The target was magnesium-dependent phosphatase-1 from Pedobacter: MSKWIKELIIESVRRFFILRLGVLARSRPGSRTVYVVDIDNTLAHTWPSLCDGYIRTEASRYETLSIFRGMRQLVVEQAAAGHLVVFVSARSYHCYFSTMRWLRACGVPFDQLILVYRVSEKIGFIDLLIAKGLNVVYIDDLSYNHEAGEVRFYEETIRRVRNMPIRYFGLAEIEAINDSIART

The starting design was a 72-residue minibinder: MAGLTADERTRAALSDGERAEYDANARTFAALLSPDNVDPDLVNLDDPEEVAFVRRYLGPEFLDAVREKRRR

The two are predicted to dock like this:
Amino acid sequence: MSKWIKELIIESVRRFFILRLGVLARSRPGSRTVYVVDIDNTLAHTWPSLCDGYIRTEASRYETLSIFRGMRQLVVEQAAAGHLVVFVSARSYHCYFSTMRWLRACGVPFDQLILVYRVSEKIGFIDLLIAKGLNVVYIDDLSYNHEAGEVRFYEETIRRVRNMPIRYFGLAEIEAINDSIART
Amino acid sequence: MAGLTADERTRAALSDGERAEYDANARTFAALLSPDNVDPDLVNLDDPEEVAFVRRYLGPEFLDAVREKRRR
């Protein structure tokens, strides 16, 4: 029973974000480009915060993260060029406002934040944007387990993403973006 | 138009049927900000967008509960 109720909640939250994204996509018709960007270990340097020994709530921890300057610069530049920026993250739903505040505090422009329960749900949001005729650039390492020293990948999701009509930037591309600023 | 929150702008652009579904789903999402499951600092009482969203979907009693947890 609680599993069934949980799935209803997940679907309801998914529909909330689908309706918001649909409005955004309708307001920007045609060949406009949308950057769909992950947060943790892509824009936010998240994994060290899981093993630093400080006791704090999940939401409080997210507000303390350092930002990858390379990825921030990319996002700022694309927003300034008039492209849409949509963050899609698998952070817990209750961290929505803390995530919004962190993005704002770091000077990150964006049009929408979407939270998903499962990483695979990100595909449905990308599908909506494609169906609306947008050019999608997807930036997401699709990886986990960084804090345990061995990075693992959401292999099935990556396989699906590489077969979609989008431009995908995975871990290697993200590291290149973030290393370019750190070395200069 | 000036002064509308992102939630208010979304609602204004939806059809009546879409808006009814949106509000039901927004209420479900907002309930996940309950004080029992969430850091009391997650609702910034000085951010009018957060306050407006919470007031619309959870009511002023929820905001009173957040204020109570922050009175220290």
């Amino acid at each position: 029973m609680s599993k069934w109720i949980k799935e209803l909640i997940i679907e309801s939250v998914r529909r909330f974000f689908i309706l918001r994204l649909g409005v955004l996509a309708r307001s920007r018709p045609g060949s406009r480009t949308v950057y769909v960007v992950d947060i943790d270990n892509t824009l936010a340097h998240t994994w060290p915060s899981l093993c630093d020994g400080y006791i704090r709530t999940e939401a409080s921890r997210y507000e303390t993260l350092s930002i990858f300057r390379g990825m921030r610069q990319l996002v700022v530049e694309q927003a300034a060029a008039g492209h849409l920026v949509v963050f899609v993250s698998a952070r817990s739903y209750h961290c929505y406002f803390s995530t919004m505040r962190w993005l704002r505090a770091c000077g990150v422009p964006f049009d929408q934040l979407i939270l998903v329960y499962r990483v695979s749900e990100k595909i449905g949001f990308i599908d909506l944007l494609i169906a609306k005729g947008l050019n999608v650039v997807y930036i997401d390492d699709l990886s986990y387990n960084h804090e345990a020293g061995e990075v693992r990948f959401y292999e099935e999701t990556i396989r699906r993403v590489r077969n979609m009509p989008i431009r995908y930037f995975g871990l290697a591309e993200i590291e290149a973006i973030n290393d370019s600023i750190a070395r200069t | 138009m000036a002064g509308l929150t992102a939630d208010e702008r979304t609602r204004a652009a939806l059809s009546d049927g879409e808006r009814a579904e949106y509000d039901a789903n927004a209420r479900t999402f907002a309930a996940l900000l309950s004080p029992d499951n969430v850091d009391p600092d997650l609702v910034n009482l000085d951010d009018p967008e957060e306050v407006a969203f919470v007031r619309r979907y959870l009511g002023p009693e929820f905001l009173d509960a957040v204020r109570e947890k922050r009175r220290r």

The site spanned the target's helical stretch from Ile9 to Arg26, a neighboring patch from Tyr93 to Arg104, and the region around Thr57. The binder's second helix lay across the first two, followed by a loop and a third helix. All structures and outcomes here came from computation, not experiment.

Below, changed residues belong to the binder and their contact partners to the target. The parent sequence means the best design so far.

## Step 1

Valine replaced Thr28, alanine Asn37, and asparagine Leu42. Thr28 had touched Ile9 and hydrogen-bonded to Ser12, Asn37 had grazed His94, and Leu42 had made a backbone hydrogen bond to Arg101. Predicted affinity rose, and this became the parent sequence. Val28 kept the packing, Ala37 made no steady contact, and Asn42 hydrogen-bonded to His94. A polar side chain may suit this loop position, though no change was isolated.

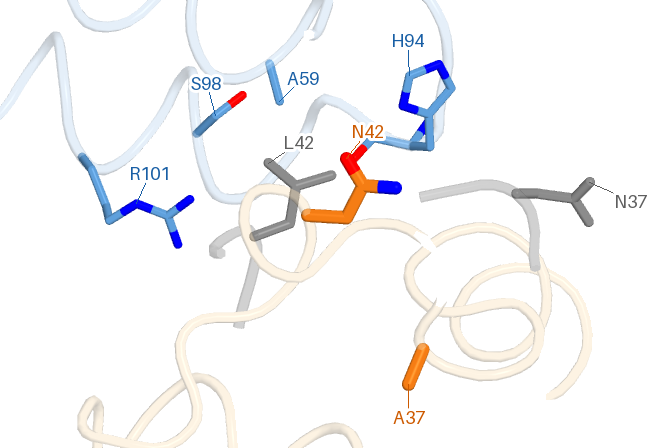
Binder Leu42 to asparagine and Asn37 to alanine (old gray, new orange), near target His94 and Arg101 (blue). These views use one predicted model apiece and draw its polar contacts as dashes; some don't hold up in repeat predictions, and the text doesn't count them.

## Step 2

Arginine went in place of Tyr22, which lay against Phe16, Leu19 and Arg20, and isoleucine in place of Leu33, which touched His94, Tyr96 and Phe97. The variant was predicted to bind far worse. Arg22 kept only Phe16, and Ile33 lost Tyr96. Trading a broad ring for a positive charge near target Arg20 was plausibly costly.

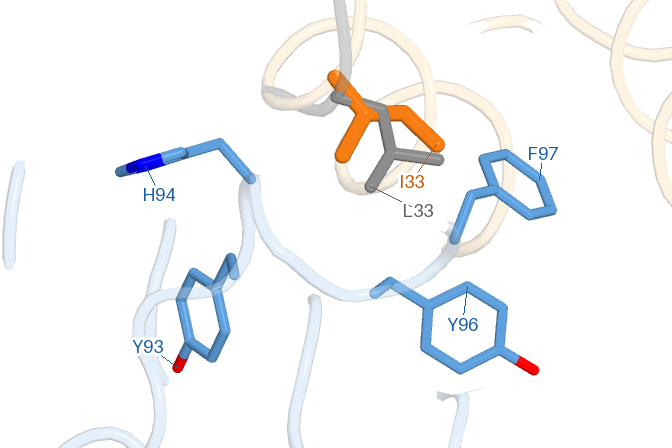
Isoleucine in place of binder Leu33, with target His94, Tyr96 and Phe97.

## Step 3

Histidine replaced Asn25, a partner of Ser12 and Phe16; serine replaced Leu33 in the aromatic patch; and asparagine replaced Asp41, which hydrogen-bonded to Thr57 and Arg101. Predicted affinity fell sharply. The binder shifted: His25 added Arg15, but Ser33 retained only Phe97 and Asn41 had no steady partner. Those losses probably outweighed the gain.

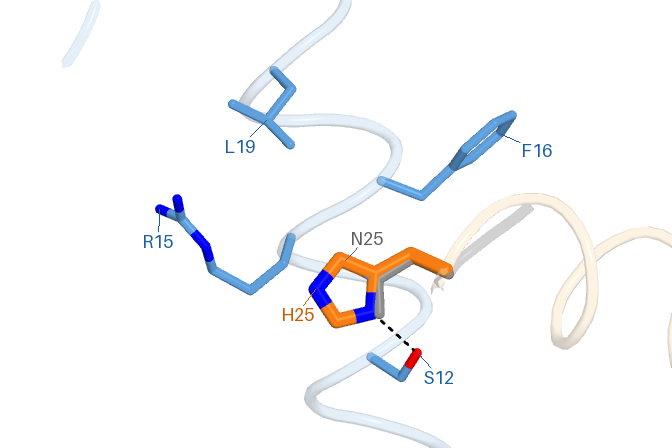
Histidine in place of binder Asn25, with target Ser12, Arg15 and Phe16.

## Step 4

Serine replaced Glu18, which skimmed Leu19 and Arg26; isoleucine replaced Leu32, which touched Ile9 and Tyr93; and glycine replaced Asn42, the partner of His94. The score was essentially unchanged, so the parent sequence stayed. Ile32 traded Ile9 for His94, and Gly42 made a backbone hydrogen bond to Arg101, perhaps balancing the losses.

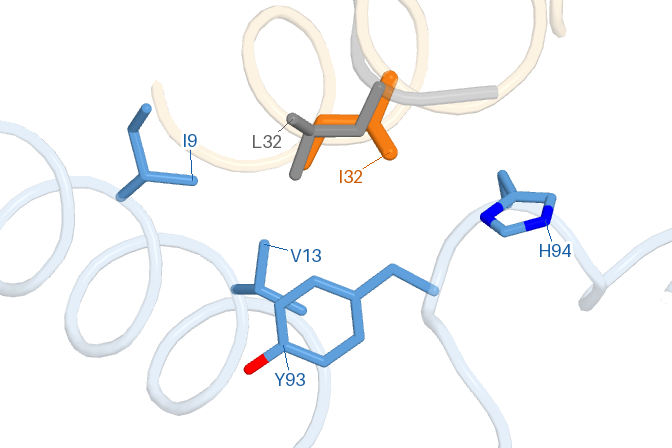
Isoleucine in place of binder Leu32, with target Ile9, Tyr93 and His94.

## Step 5

Aspartates replaced both Asn42, bonded to His94, and Asn44, which brushed Arg101. The result was far inferior by the score, despite new salt bridges to Arg101 and Arg104. Asp42 sat near the target's like-charged Glu63, and binder Asp41 lost its hydrogen bonds, suggesting too much negative charge in this loop.

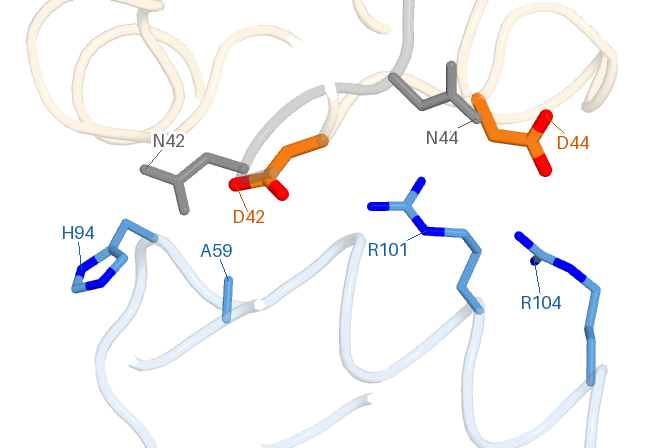
Aspartates in place of binder Asn42 and Asn44, with target His94, Arg101 and Arg104.

## Step 6

Tyrosine replaced Thr10, beside Arg20; lysine replaced Tyr22, on Phe16, Leu19 and Arg20; and tryptophan replaced Phe53, on Phe16 and Phe97. Predicted affinity dropped steeply. No reliable placement emerged, so contacts could not explain why, although position 22 had again exchanged its ring for a positive charge.

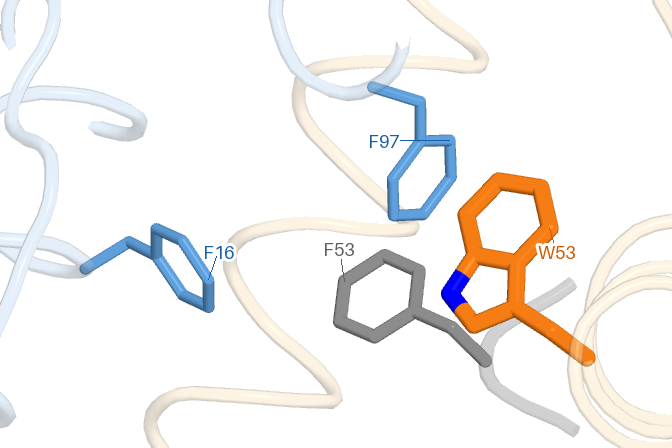
Tryptophan in place of binder Phe53, overlaid on the parent's pose, with target Phe16 and Phe97.

## Step 7

Phenylalanine took the place of Leu32, next to Ile9 and Tyr93, and tryptophan that of Phe53, next to Phe16 and Phe97. This pair was predicted to bind worse. Both kept the same partners, leaving the cause unclear; the extra bulk reached nothing new.

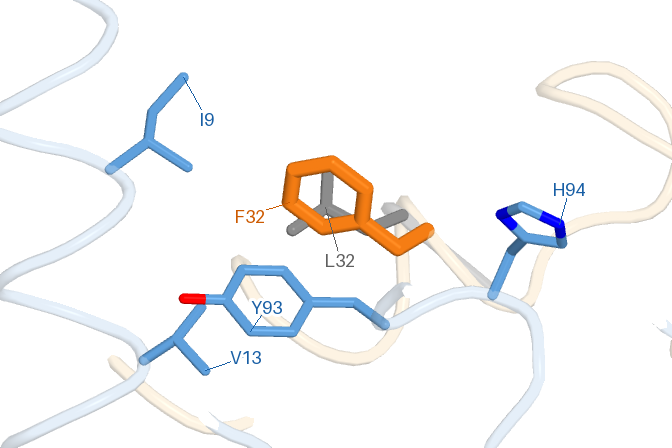
Phenylalanine in place of binder Leu32, with target Ile9 and Tyr93.

## Step 8

Glutamate replaced Asp7, which grazed Arg20; lysine replaced Leu14, which rested on Val23; and methionine replaced Asn42, bonded to His94. By the score, the design was much inferior. Its position on the target was uncertain, so lost hydrophobic packing at 14 or hydrogen bonding at 42 remained guesses.

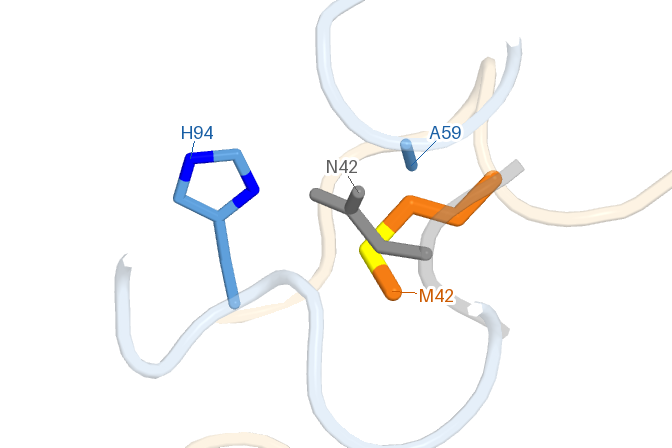
Methionine in place of binder Asn42, overlaid on the parent's pose, with target Ala59 and His94.

## Step 9

Threonine replaced Ala13, which met Val23 and Arg26; lysine replaced Glu21, salt-bridged to Arg15; and leucine replaced Phe29, nestled among Val13, Phe16, Phe17, Tyr93 and Tyr96. Predicted affinity fell. Thr13 lost a backbone hydrogen bond to Arg26, Lys21 lost the salt bridge, and Leu29 missed Phe17 and Tyr93. Any of these could have contributed.

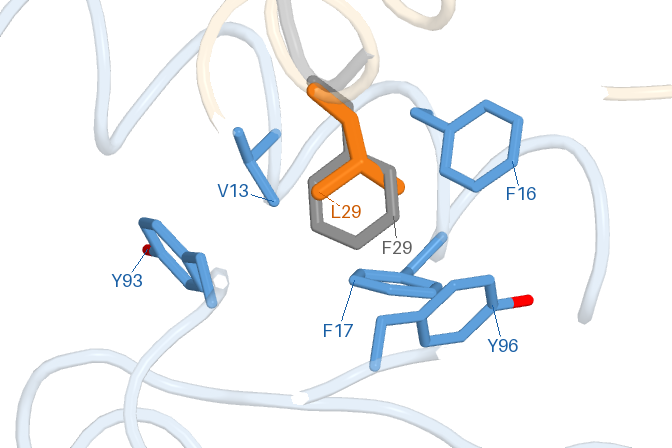
Leucine in place of binder Phe29, with target Val13, Phe16, Phe17, Tyr93 and Tyr96.

## Step 10

Glutamate replaced Ala26, which faced Phe16, and tryptophan replaced Phe29 in its aromatic pocket. The prediction was for much worse binding. Both kept their partners, but the binder shifted. Crowding, or a charge pressed against a nonpolar ring, may have been responsible.

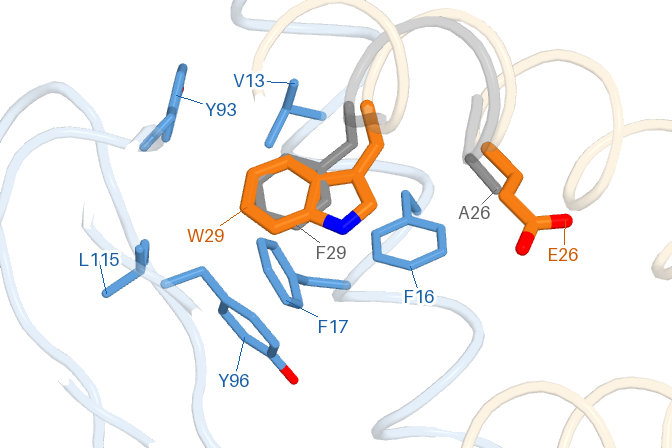
Binder Phe29 to tryptophan and Ala26 to glutamate, with target Phe16, Phe17 and Tyr96.

## Step 11

Tryptophan went in place of Ala26, against Phe16, and asparagine in place of Leu33, against His94, Tyr96 and Phe97. Predicted affinity fell a long way. Trp26 still touched only Phe16, and binder Tyr22 lost its hydrogen bond to Arg20. Asn33 bonded to the backbone of Tyr93 and Tyr96, perhaps too little to repay burying a polar group.

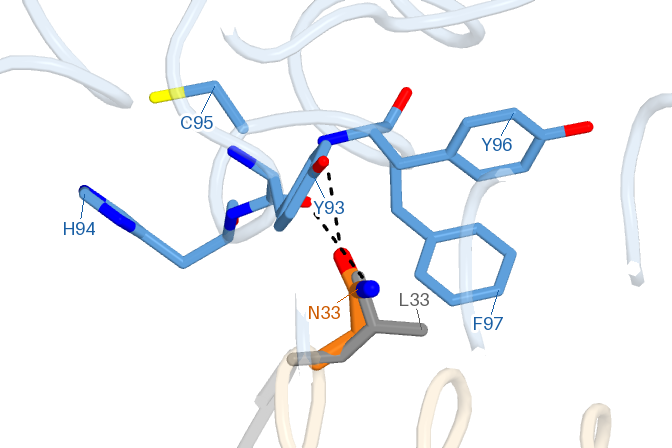
Asparagine in place of binder Leu33, with target Tyr93, His94, Tyr96 and Phe97.

## Step 12

Proline replaced Arg9, which skimmed Val23; asparagine again replaced Leu33 in the aromatic patch; and valine replaced Asp41, the partner of Thr57, Ser60 and Arg101. This variant scored far below the parent sequence. The binder moved, Asn33 repeated its backbone bonds, and Val41 touched only Met1. Proline may also have disturbed the binder's first helix.

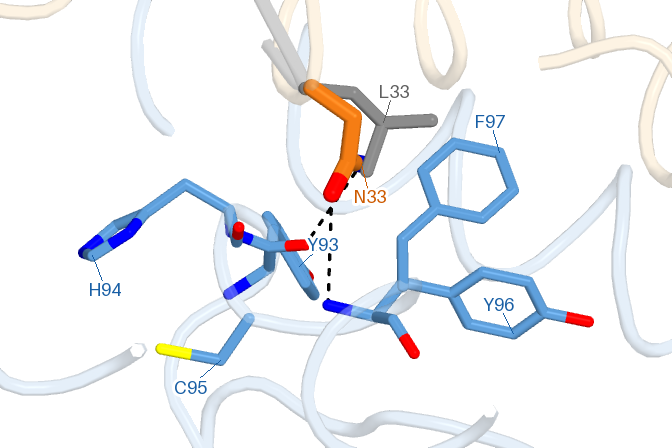
Asparagine in place of binder Leu33, beside target Tyr93, Tyr96 and Phe97.

## Step 13

Leucine replaced Phe29 in the aromatic pocket, and histidine replaced Asn42, bonded to His94. The design was predicted to bind worse. His42 touched Ala59 instead, and Leu29 again missed Phe17 and Tyr93, suggesting that leucine underfilled the pocket.

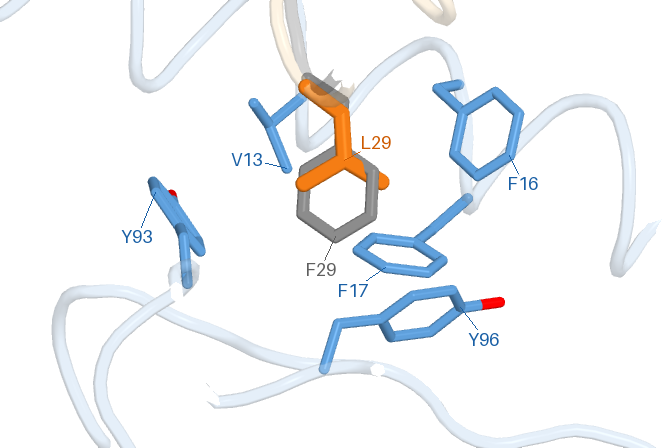
Leucine in place of binder Phe29, beside target Phe16, Phe17 and Tyr93.

## Step 14

Isoleucine replaced Leu33, on His94, Tyr96 and Phe97, and tyrosine replaced Glu49, salt-bridged to Arg104. Predicted affinity held about level, and the parent sequence was kept. Ile33 retained Tyr96 and Phe97, while Tyr49 had no steady contact. The salt bridge seemed dispensable, and isoleucine's tolerance pointed to Arg22 as the problem in step 2.

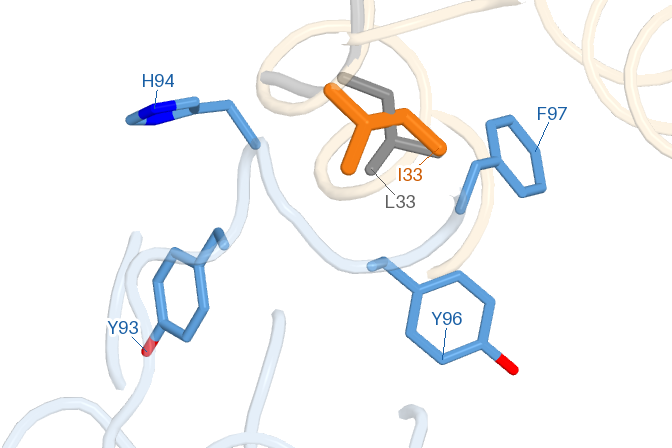
Isoleucine in place of binder Leu33, beside target Tyr96 and Phe97.

## Step 15

Valine replaced Thr10, which touched Arg20, and histidine replaced Asn25, which met Ser12 and Phe16. The variant was superior by the score and became the parent sequence. Val10 stayed on Arg20, which gained a salt bridge from binder Asp7. His25 kept the hydrogen bond to Ser12 and added packing on Arg15. Either change could have helped, and step 3 had probably suffered from its other changes.

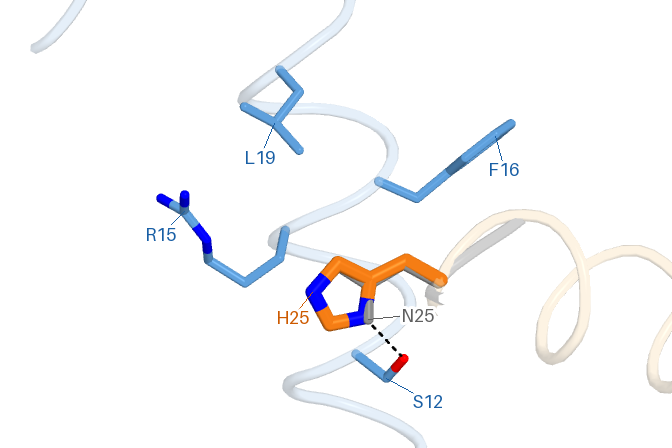
Histidine in place of binder Asn25, beside target Ser12, Arg15 and Phe16.

## The final design

The best design combined the changes from steps 1 and 15 and was predicted to bind better than the start: MAGLTADERVRAALSDGERAEYDAHARVFAALLSPDAVDPDNVNLDDPEEVAFVRRYLGPEFLDAVREKRRR

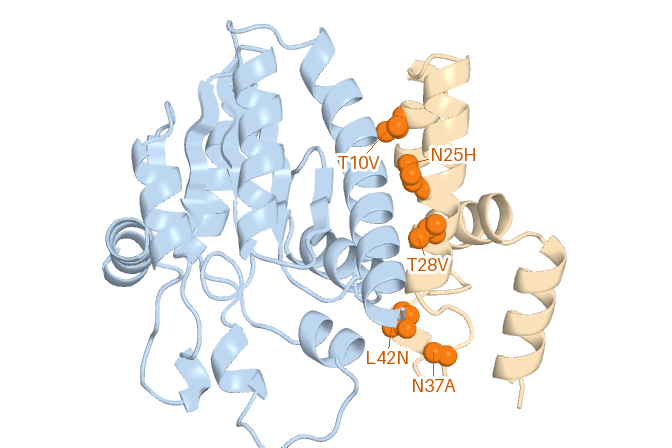
The final complex, with the target pale blue, the binder pale orange and the changed side chains as orange spheres.

Although changes were never tested singly, the predictions favored a hydrophobic core on the binder: phenylalanine at 29 in the aromatic pocket, tyrosine at 22 across Phe16, Leu19 and Arg20, small alanine at 26, leucine or isoleucine at 32 and 33, and phenylalanine at 53. Around it, they favored valines at 10 and 28, histidine at 25 for Ser12, glutamate at 21 for Arg15, and a loop with aspartate at 41 and asparagine or glycine at 42. They argued against positive charge at 22, polar residues at 33, extra bulk in the core and additional acids in the loop.